Scientist: The target is the energy transducer TonB from Betaproteobacteria: MKTRIALCLAAAALAGCATQGDVGGDKTSAKAGRGEKSAARASGAITLEGYKRDVAQRISQNNSAKVYSGRPQALLRSVVVLRYVVDGRGNLVKSEIVRSNHDRETEAAALASLRNSAPFPQPATHLLRQGKLEISETWLFNNDGRFQLRTIAEPQMDG

The starting minibinder is: QRILENADKMTREELLEYARRLFGEFPESEEEALTAESFLRYAEAANPEQIVRTIRIFLKFVQ

The predicted pose of the binder on its target:
């Protein structure tokens, strides 16, 4: 992640904001300063697999306190498969649980981790169908409630 | 779940063979097939007790 656009936009938003952003406690200034604009978040991935990896990394980084590192742990607790839709700007359009262990806590955690990571990198135009891209991803929760996404976990398991 | 009642009497290799058969019969989509592969990889890296746990979690998952 670069401080490239985010740093400049944050500084510009703070400096250019009509009120200096009331920056102290203003969550909306942080949102406005993010530049929800599409230019800063284009994915360089050409394939669906590459794009899924970019999104999985985004989710993992944004939820790093709830993600475990290293090889998938043998104390698996729950698995949740979500299907979700991203538009051409990287916005999360919808999400749903496709299959799970029916563990309400981890289901909620999976949905929250997805939702709080939007907007995602913009998918390449050729991956879109009618302006949207449907993605499936699997959350692998260990016994302490932390997770890895299958897209991240698979390379580590093969070693 | 019948096999799990006798898990203590099964070797690691027997448990893995059971897991391969079970996880291979499930997939109805590409993501489900990839998820079943993840279950198998958990089992392949695990001791017998952990393999049994992985099988139990899979069985609840496919419900």

Colleague: All the structures and binding changes discussed here are computed, and none is measured.

Scientist: Is the binder variant Arg53→Gln going to bind the target worse?

Colleague: No, about equally, the model predicts. On helix 4, arginine only grazes the target's Ala74, Leu75 and Leu76. Glutamine rests against Leu75 and hydrogen-bonds to the Leu76 backbone, without a clear payoff. The starting design remains our template.

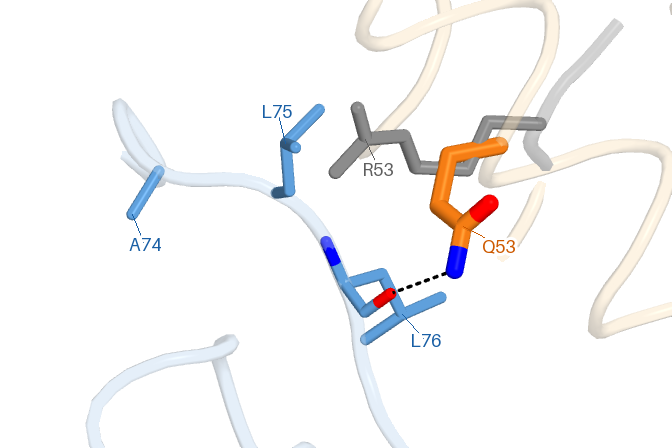
Arg53→Gln beside target Ala74, Leu75 and Leu76, with the old side chain gray, the new one orange and target residues blue. The close-ups each come from a single predicted structure, whose polar contacts are dashed; the discussion ignores those that don't recur across predictions.

Scientist: Predict the direction in which Thr54→Val shifts affinity.

Colleague: Neither direction; affinity is likely unchanged. Neither side chain keeps a steady target contact from this helix 4 position, which may be why trading a hydroxyl for a methyl matters little. The template stays.

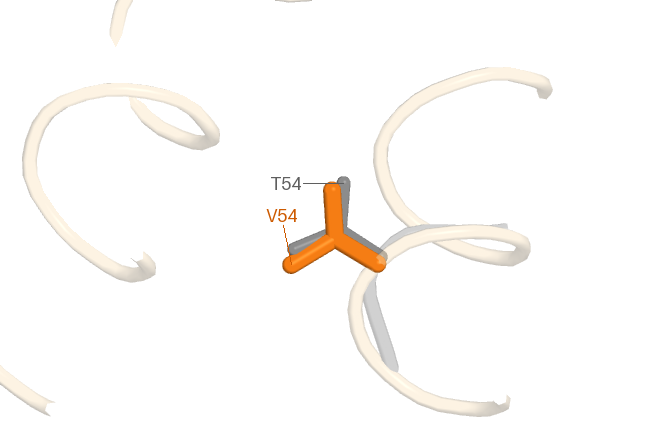
Thr54→Val, with the old binder laid onto the new pose and no target residue near enough to draw.

Scientist: Is Phe26→Asp/Leu34→Tyr/Arg53→Trp/Phe61→Glu bad news for binding?

Colleague: Yes, very bad news in the prediction, with no reliable bound structure. In the template, binder Phe26 leans on the target's Arg99, Leu34 on its Arg150, and Phe61 on its Val79, Val81, Arg99 and Ser100. Putting a charge against those valines is a plausible culprit, though any of the replacements could contribute.

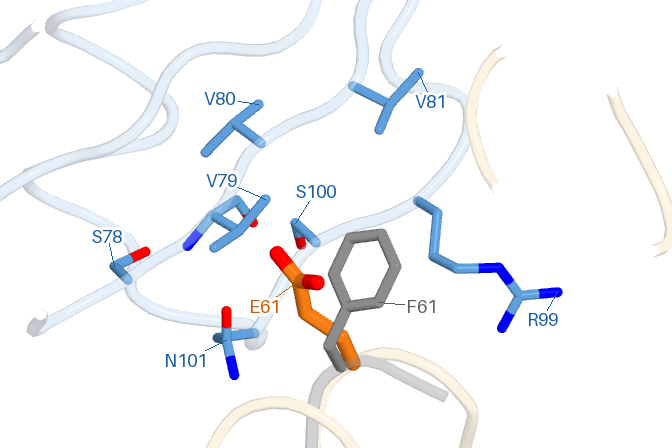
Phe61→Glu, overlaid on the template's pose, near target Val79, Val81, Arg99 and Ser100.

Scientist: Will Glu31→Arg/Arg41→Tyr/Phe61→Tyr/Val62→Ala bind worse?

Colleague: Yes, far worse by prediction, and the model cannot place it with confidence. On helix 3, Glu31 forms salt bridges with the target's Lys52 and Arg150, and Arg41 with its Glu154. Reversing one charge and removing the other would forfeit those pairings. Tyrosine also brings a hydroxyl toward the target's valines, while Val62 bonds through its backbone, which alanine shares. The effects cannot be separated.

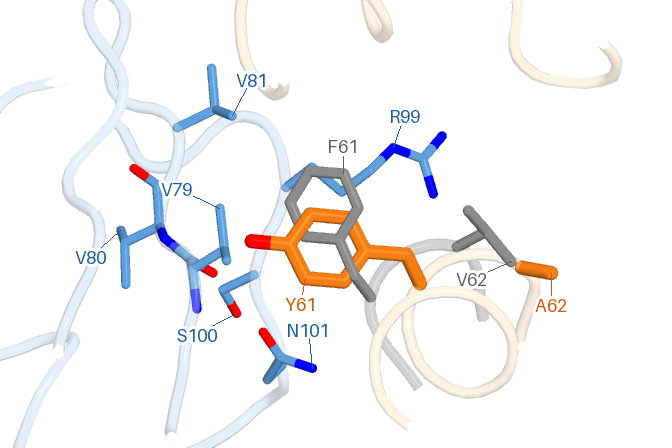
Phe61→Tyr and Val62→Ala, overlaid on the template's pose, near target Val79, Val81 and Arg99.

Scientist: Which way does Phe26→Asp/Glu28→Gln/Glu31→Tyr move affinity?

Colleague: Downward; affinity likely drops sharply, and no trustworthy complex emerges. Binder Phe26 loses the ring that lies against the target's Arg99, which Glu28 only brushes. Tyrosine at 31 cannot make glutamate's salt bridges and may be too bulky beside the target's Ser136 and Thr138.

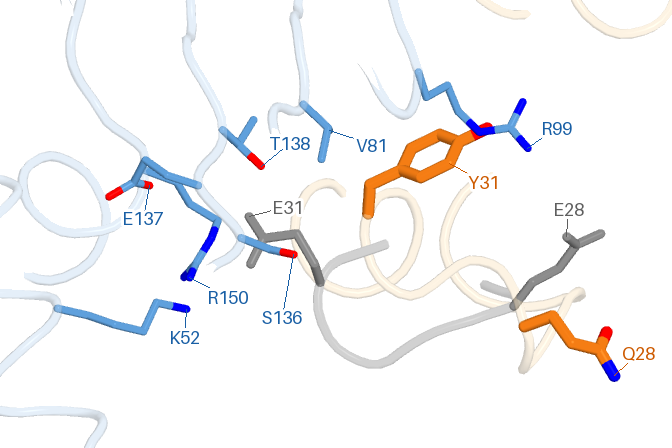
Glu31→Tyr and Glu28→Gln, overlaid on the template's pose, near target Lys52, Arg99, Thr138 and Arg150.

Scientist: Does Tyr42→Lys/Gln50→Val/Ile57→Tyr/Gln63→Asn spell trouble for binding?

Colleague: Yes, serious trouble is predicted, with the binding arrangement left uncertain. Binder Tyr42 hydrogen-bonds to the target's Tyr68 and nestles among its Pro72, Leu76, Leu140 and Met157. Ile57 meets the target's Leu76 and Arg77. A charge in the first, largely nonpolar site or a big ring in the second could be responsible. Gln50 and Gln63 have less contact to lose.

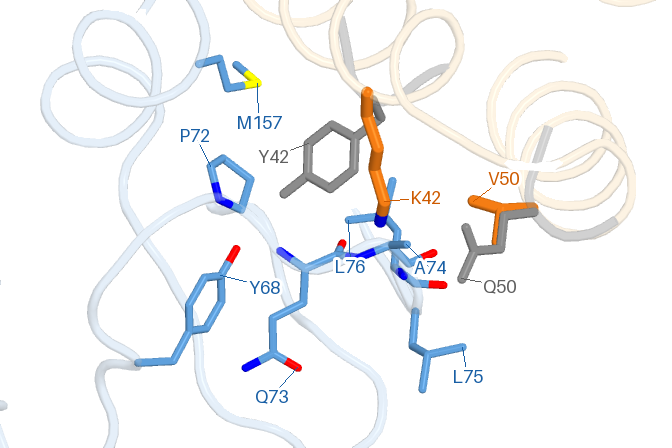
Tyr42→Lys and Gln50→Val, overlaid on the template's pose, near target Tyr68, Pro72, Ala74 and Leu76.

Scientist: Is Phe61→Asp alone going to bind worse?

Colleague: Yes, much worse, according to the model, which finds no convincing way to dock it. This time the loss belongs to one position. Phenylalanine covers the target's Val79 and Val81, whereas aspartate is short, charged and costly to strip of water. Even the nearby target Arg99 apparently cannot compensate.

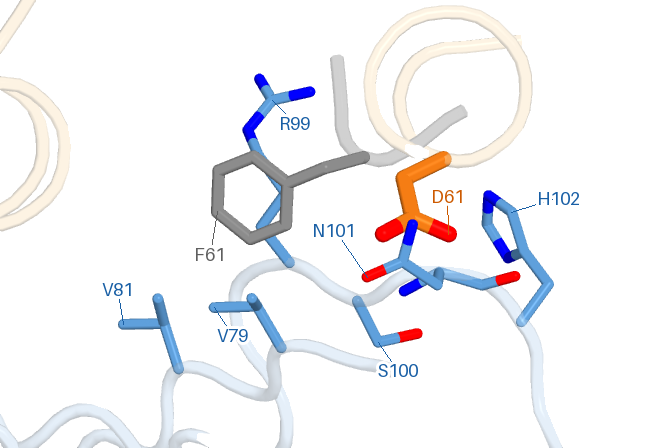
Phe61→Asp, overlaid on the template's pose, near target Val79, Val81, Arg99 and Ser100.

Scientist: Predict how Phe26→Trp/Ile57→Val/Lys60→Asn shifts affinity.

Colleague: Upward; affinity likely rises a great deal, and this becomes the template. On helix 4, Lys60 hardly reaches the target, while asparagine hydrogen-bonds to its Asn101. The smaller Val57 keeps isoleucine's contacts, and Trp26 has no steady partner. Helix 3 changes its grip too: Ser38 meets the target's Leu140 and Tyr42 bonds to its Asn142, while Glu32 loses a salt bridge to its Arg99 and Thr35 a hydrogen bond to its Thr138. The binder may be seated better overall, but no single replacement can take the credit.

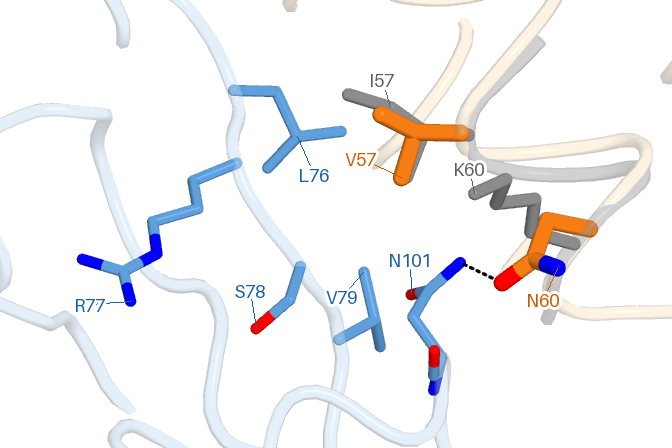
Ile57→Val and Lys60→Asn beside target Leu76, Arg77 and Asn101.

Scientist: Is Ala46→Gly bad news for binding?

Colleague: No, it's predicted to be good news, and the template takes it on. In the loop between helices 3 and 4, alanine has no lasting target contact and glycine just skims the target's Ala74. That hardly explains the gain. Perhaps glycine's backbone freedom eases the turn.

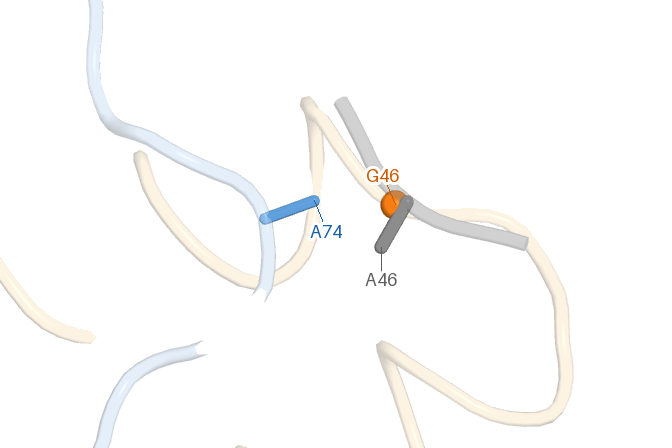
Ala46→Gly near target Ala74.

Scientist: Will the Tyr42→Gln variant bind worse?

Colleague: No, it is expected to bind about equally. Glutamine gives up the hydrogen bonds to the target's Tyr68 and Asn142 but still lies against its Pro72 and Leu76. New contacts from binder Glu49, Thr54 and Val57 may offset the loss. The ring looks dispensable here, though the template keeps it.

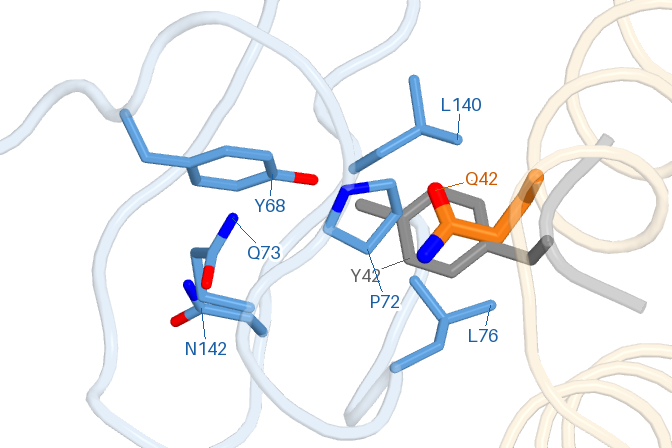
Tyr42→Gln among target Tyr68, Pro72, Leu76 and Asn142.

Scientist: In which direction does Glu44→Val shift affinity?

Colleague: Neither; affinity is likely unchanged. This helix 3 position makes no sustained target contact with either side chain, so valine presumably has nothing to bury against. The template is unaltered.

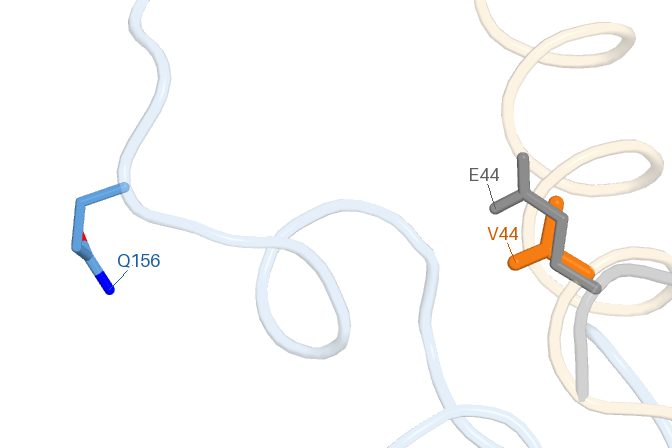
Glu44→Val near target Gln156.

Scientist: Is Glu31→Asp/Ser38→Val/Val57→Glu/Gln63→Asn bad news?

Colleague: Yes, the model predicts a large loss and settles on no dependable complex. Val57→Glu puts a charge where the binder meets the target's Leu76. Aspartate may be too short for the hydrogen bond Glu31 now makes to the target's Ser136, and valine at 38 may crowd its Leu140. These remain suspects, since none is tested alone.

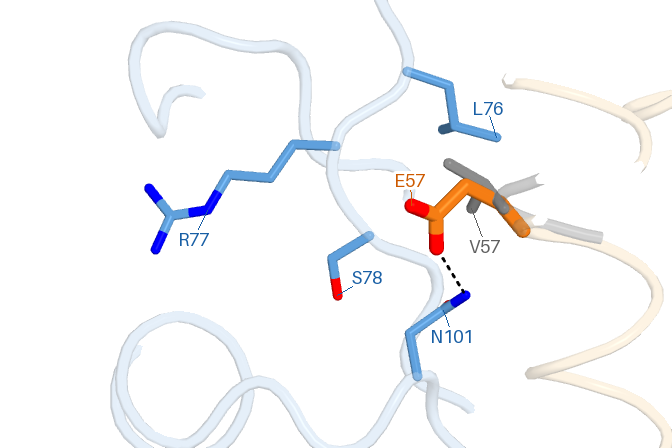
Val57→Glu beside target Leu76, Arg77, Ser78 and Asn101.

Scientist: Is Arg2→Glu/Ile3→Phe/Thr35→Ile/Arg53→Gln going to bind worse?

Colleague: No, better, the model predicts, and it becomes the template. Binder positions 2 and 3 have no steady target contact before or after. Ile35, like threonine, only brushes the target's Val81 and Thr138, and now its Arg150 too. Gln53 keeps the contacts arginine makes by now with the target's Leu75 and Leu76 backbone, but drops a bond to its Asn143. That replacement was neutral in the first step, and the contacts leave this gain unexplained.

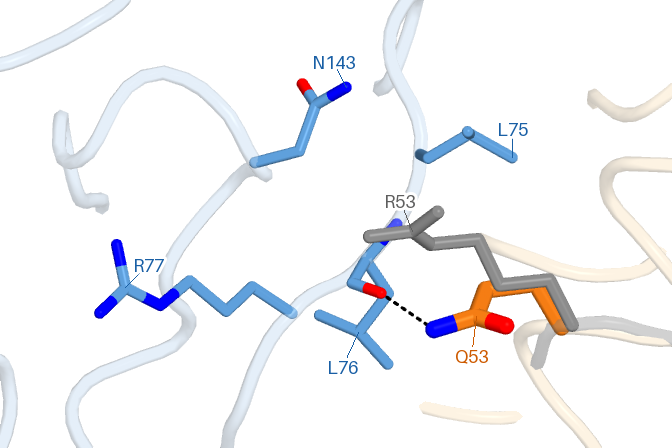
Arg53→Gln beside target Leu75, Leu76 and Asn143.

Scientist: Predict the direction for Glu31→Leu/Ile35→Trp/Gln53→Leu.

Colleague: Downward; affinity likely falls a long way, so the template stays. Trp35 does gain contact with the target's Val81 and Arg99. However, Leu31 loses the hydrogen bond to its Ser136, Leu53 loses the one to its Leu76 backbone, and Asn60 sits less snugly against its Asn101. Extra nonpolar bulk seems a poor trade for those polar links.

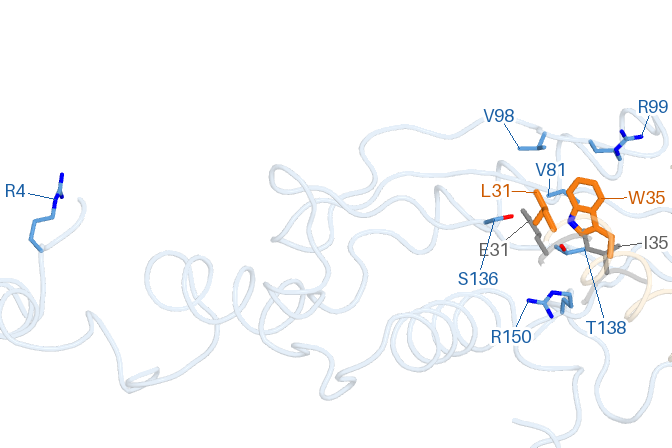
Ile35→Trp and Glu31→Leu near target Val81, Arg99 and Ser136.

Scientist: Does Glu28→Gln/Glu31→Leu/Glu49→Asp bode ill for binding?

Colleague: Yes, predicted binding is far weaker, with no credible placement on the target. Binder Glu28 has no steady partner and Glu49 only grazes the target's Leu75, so suspicion falls on Glu31 and its bond to the target's Ser136. Every variant replacing Glu31 has fared badly, though always with other replacements present.

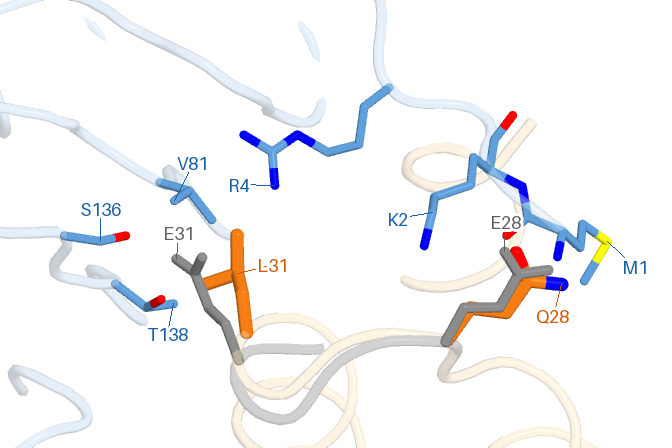
Glu31→Leu and Glu28→Gln, overlaid on the template's pose, near target Val81, Ser136 and Thr138.

Scientist: Will Glu32→Phe/Phe39→Leu/Val57→Ile bind worse?

Colleague: Yes, far worse in the model. Binder Phe39 spans the target's Leu76 and Val79, but leucine reaches only Val79. Phe32, like glutamate, scarcely meets the target's Arg99. The restored Ile57 adds contact with its Ser78, while Ser38 pulls away from its Leu140 and Asn60 loosens against its Asn101. Despite some new contacts elsewhere, the smaller residue at 39 and larger one at 57 may upset the fit.

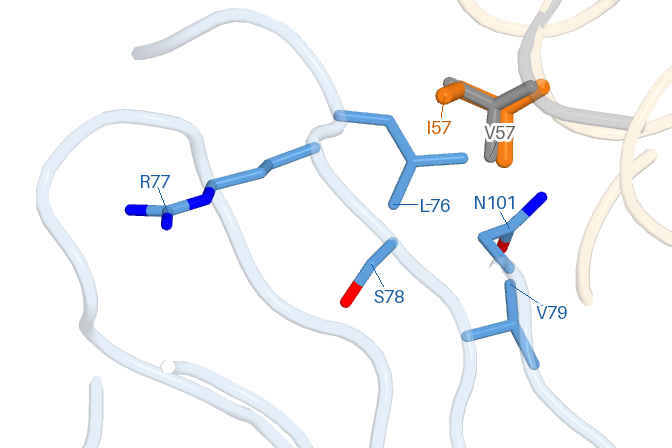
Val57→Ile beside target Leu76, Arg77, Ser78 and Asn101.

Scientist: Which way does Ile35→Met/Phe39→Trp/Arg41→Met/Gln50→Asn shift affinity?

Colleague: Downward; affinity likely drops steeply. Met35 settles against the target's Val81, Trp39 retains its Leu76 and Val79, and Met41 adds its Glu154 to arginine's contact with Pro155. But the shorter Asn50 loses glutamine's hold on the target's Leu75, and Asn60 again loosens against its Asn101. Tryptophan may wedge the surfaces apart, though the contacts do not fully explain so large a loss.

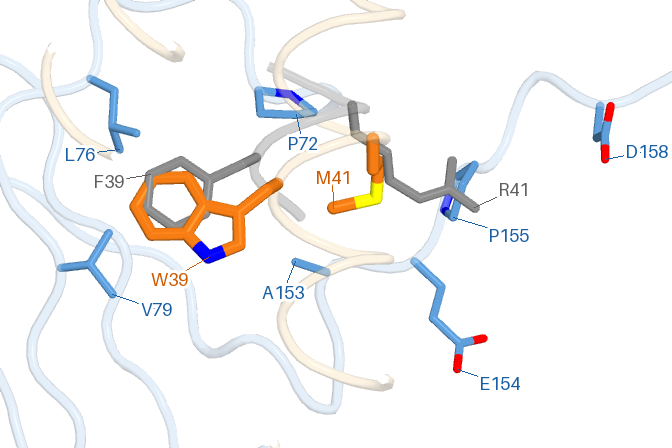
Arg41→Met and Phe39→Trp near target Leu76, Val79, Glu154 and Pro155.

Scientist: Which design comes out best overall?

Colleague: The template from step thirteen, predicted to bind far better than the start, with a confidently modelled interface. It carries Arg2→Glu/Ile3→Phe/Phe26→Trp/Thr35→Ile/Ala46→Gly/Arg53→Gln/Ile57→Val/Lys60→Asn and reads: QEFLENADKMTREELLEYARRLFGEWPESEEEALIAESFLRYAEAGNPEQIVQTIRVFLNFVQ

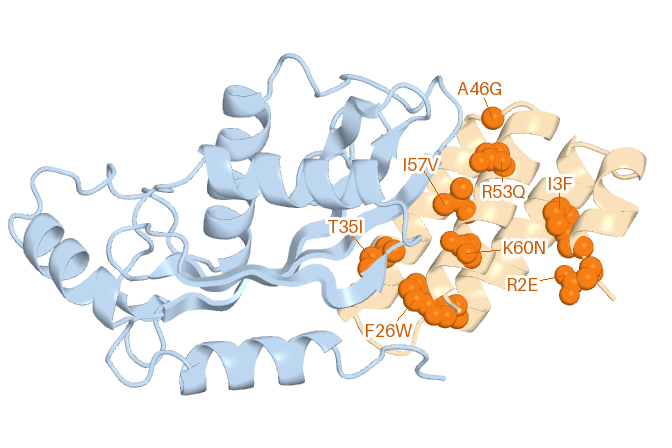
The final complex, with the target pale blue, the binder pale orange and side chains that differ from the start as orange spheres.

Scientist: What does this target want from a binder?

Colleague: The predictions favor helices 3 and 4 presenting well-fitted nonpolar side chains to the target's Leu76, Val79 and Val81. Phe61 has the clearest support, accompanied by Phe39 and a compact Val57. Binder position 42 covers the target's Pro72 and Leu76 with either tyrosine or glutamine, and Gln50 rests on its Leu75.

Around that core, they favor polar partners: Glu31 for the target's Ser136, Gln53 or arginine for its Leu76 backbone, and Asn60 for its Asn101. Glycine is preferred to alanine in the binder's loop at 46, while valine at 44 or 54 changes little.

Above all, the predictions argue against an acidic residue at binder position 61. More tentatively, because the replacements came in groups, they discourage charge at 42 or 57, resizing Phe39, and exchanging hydrogen-bonding side chains for nonpolar bulk.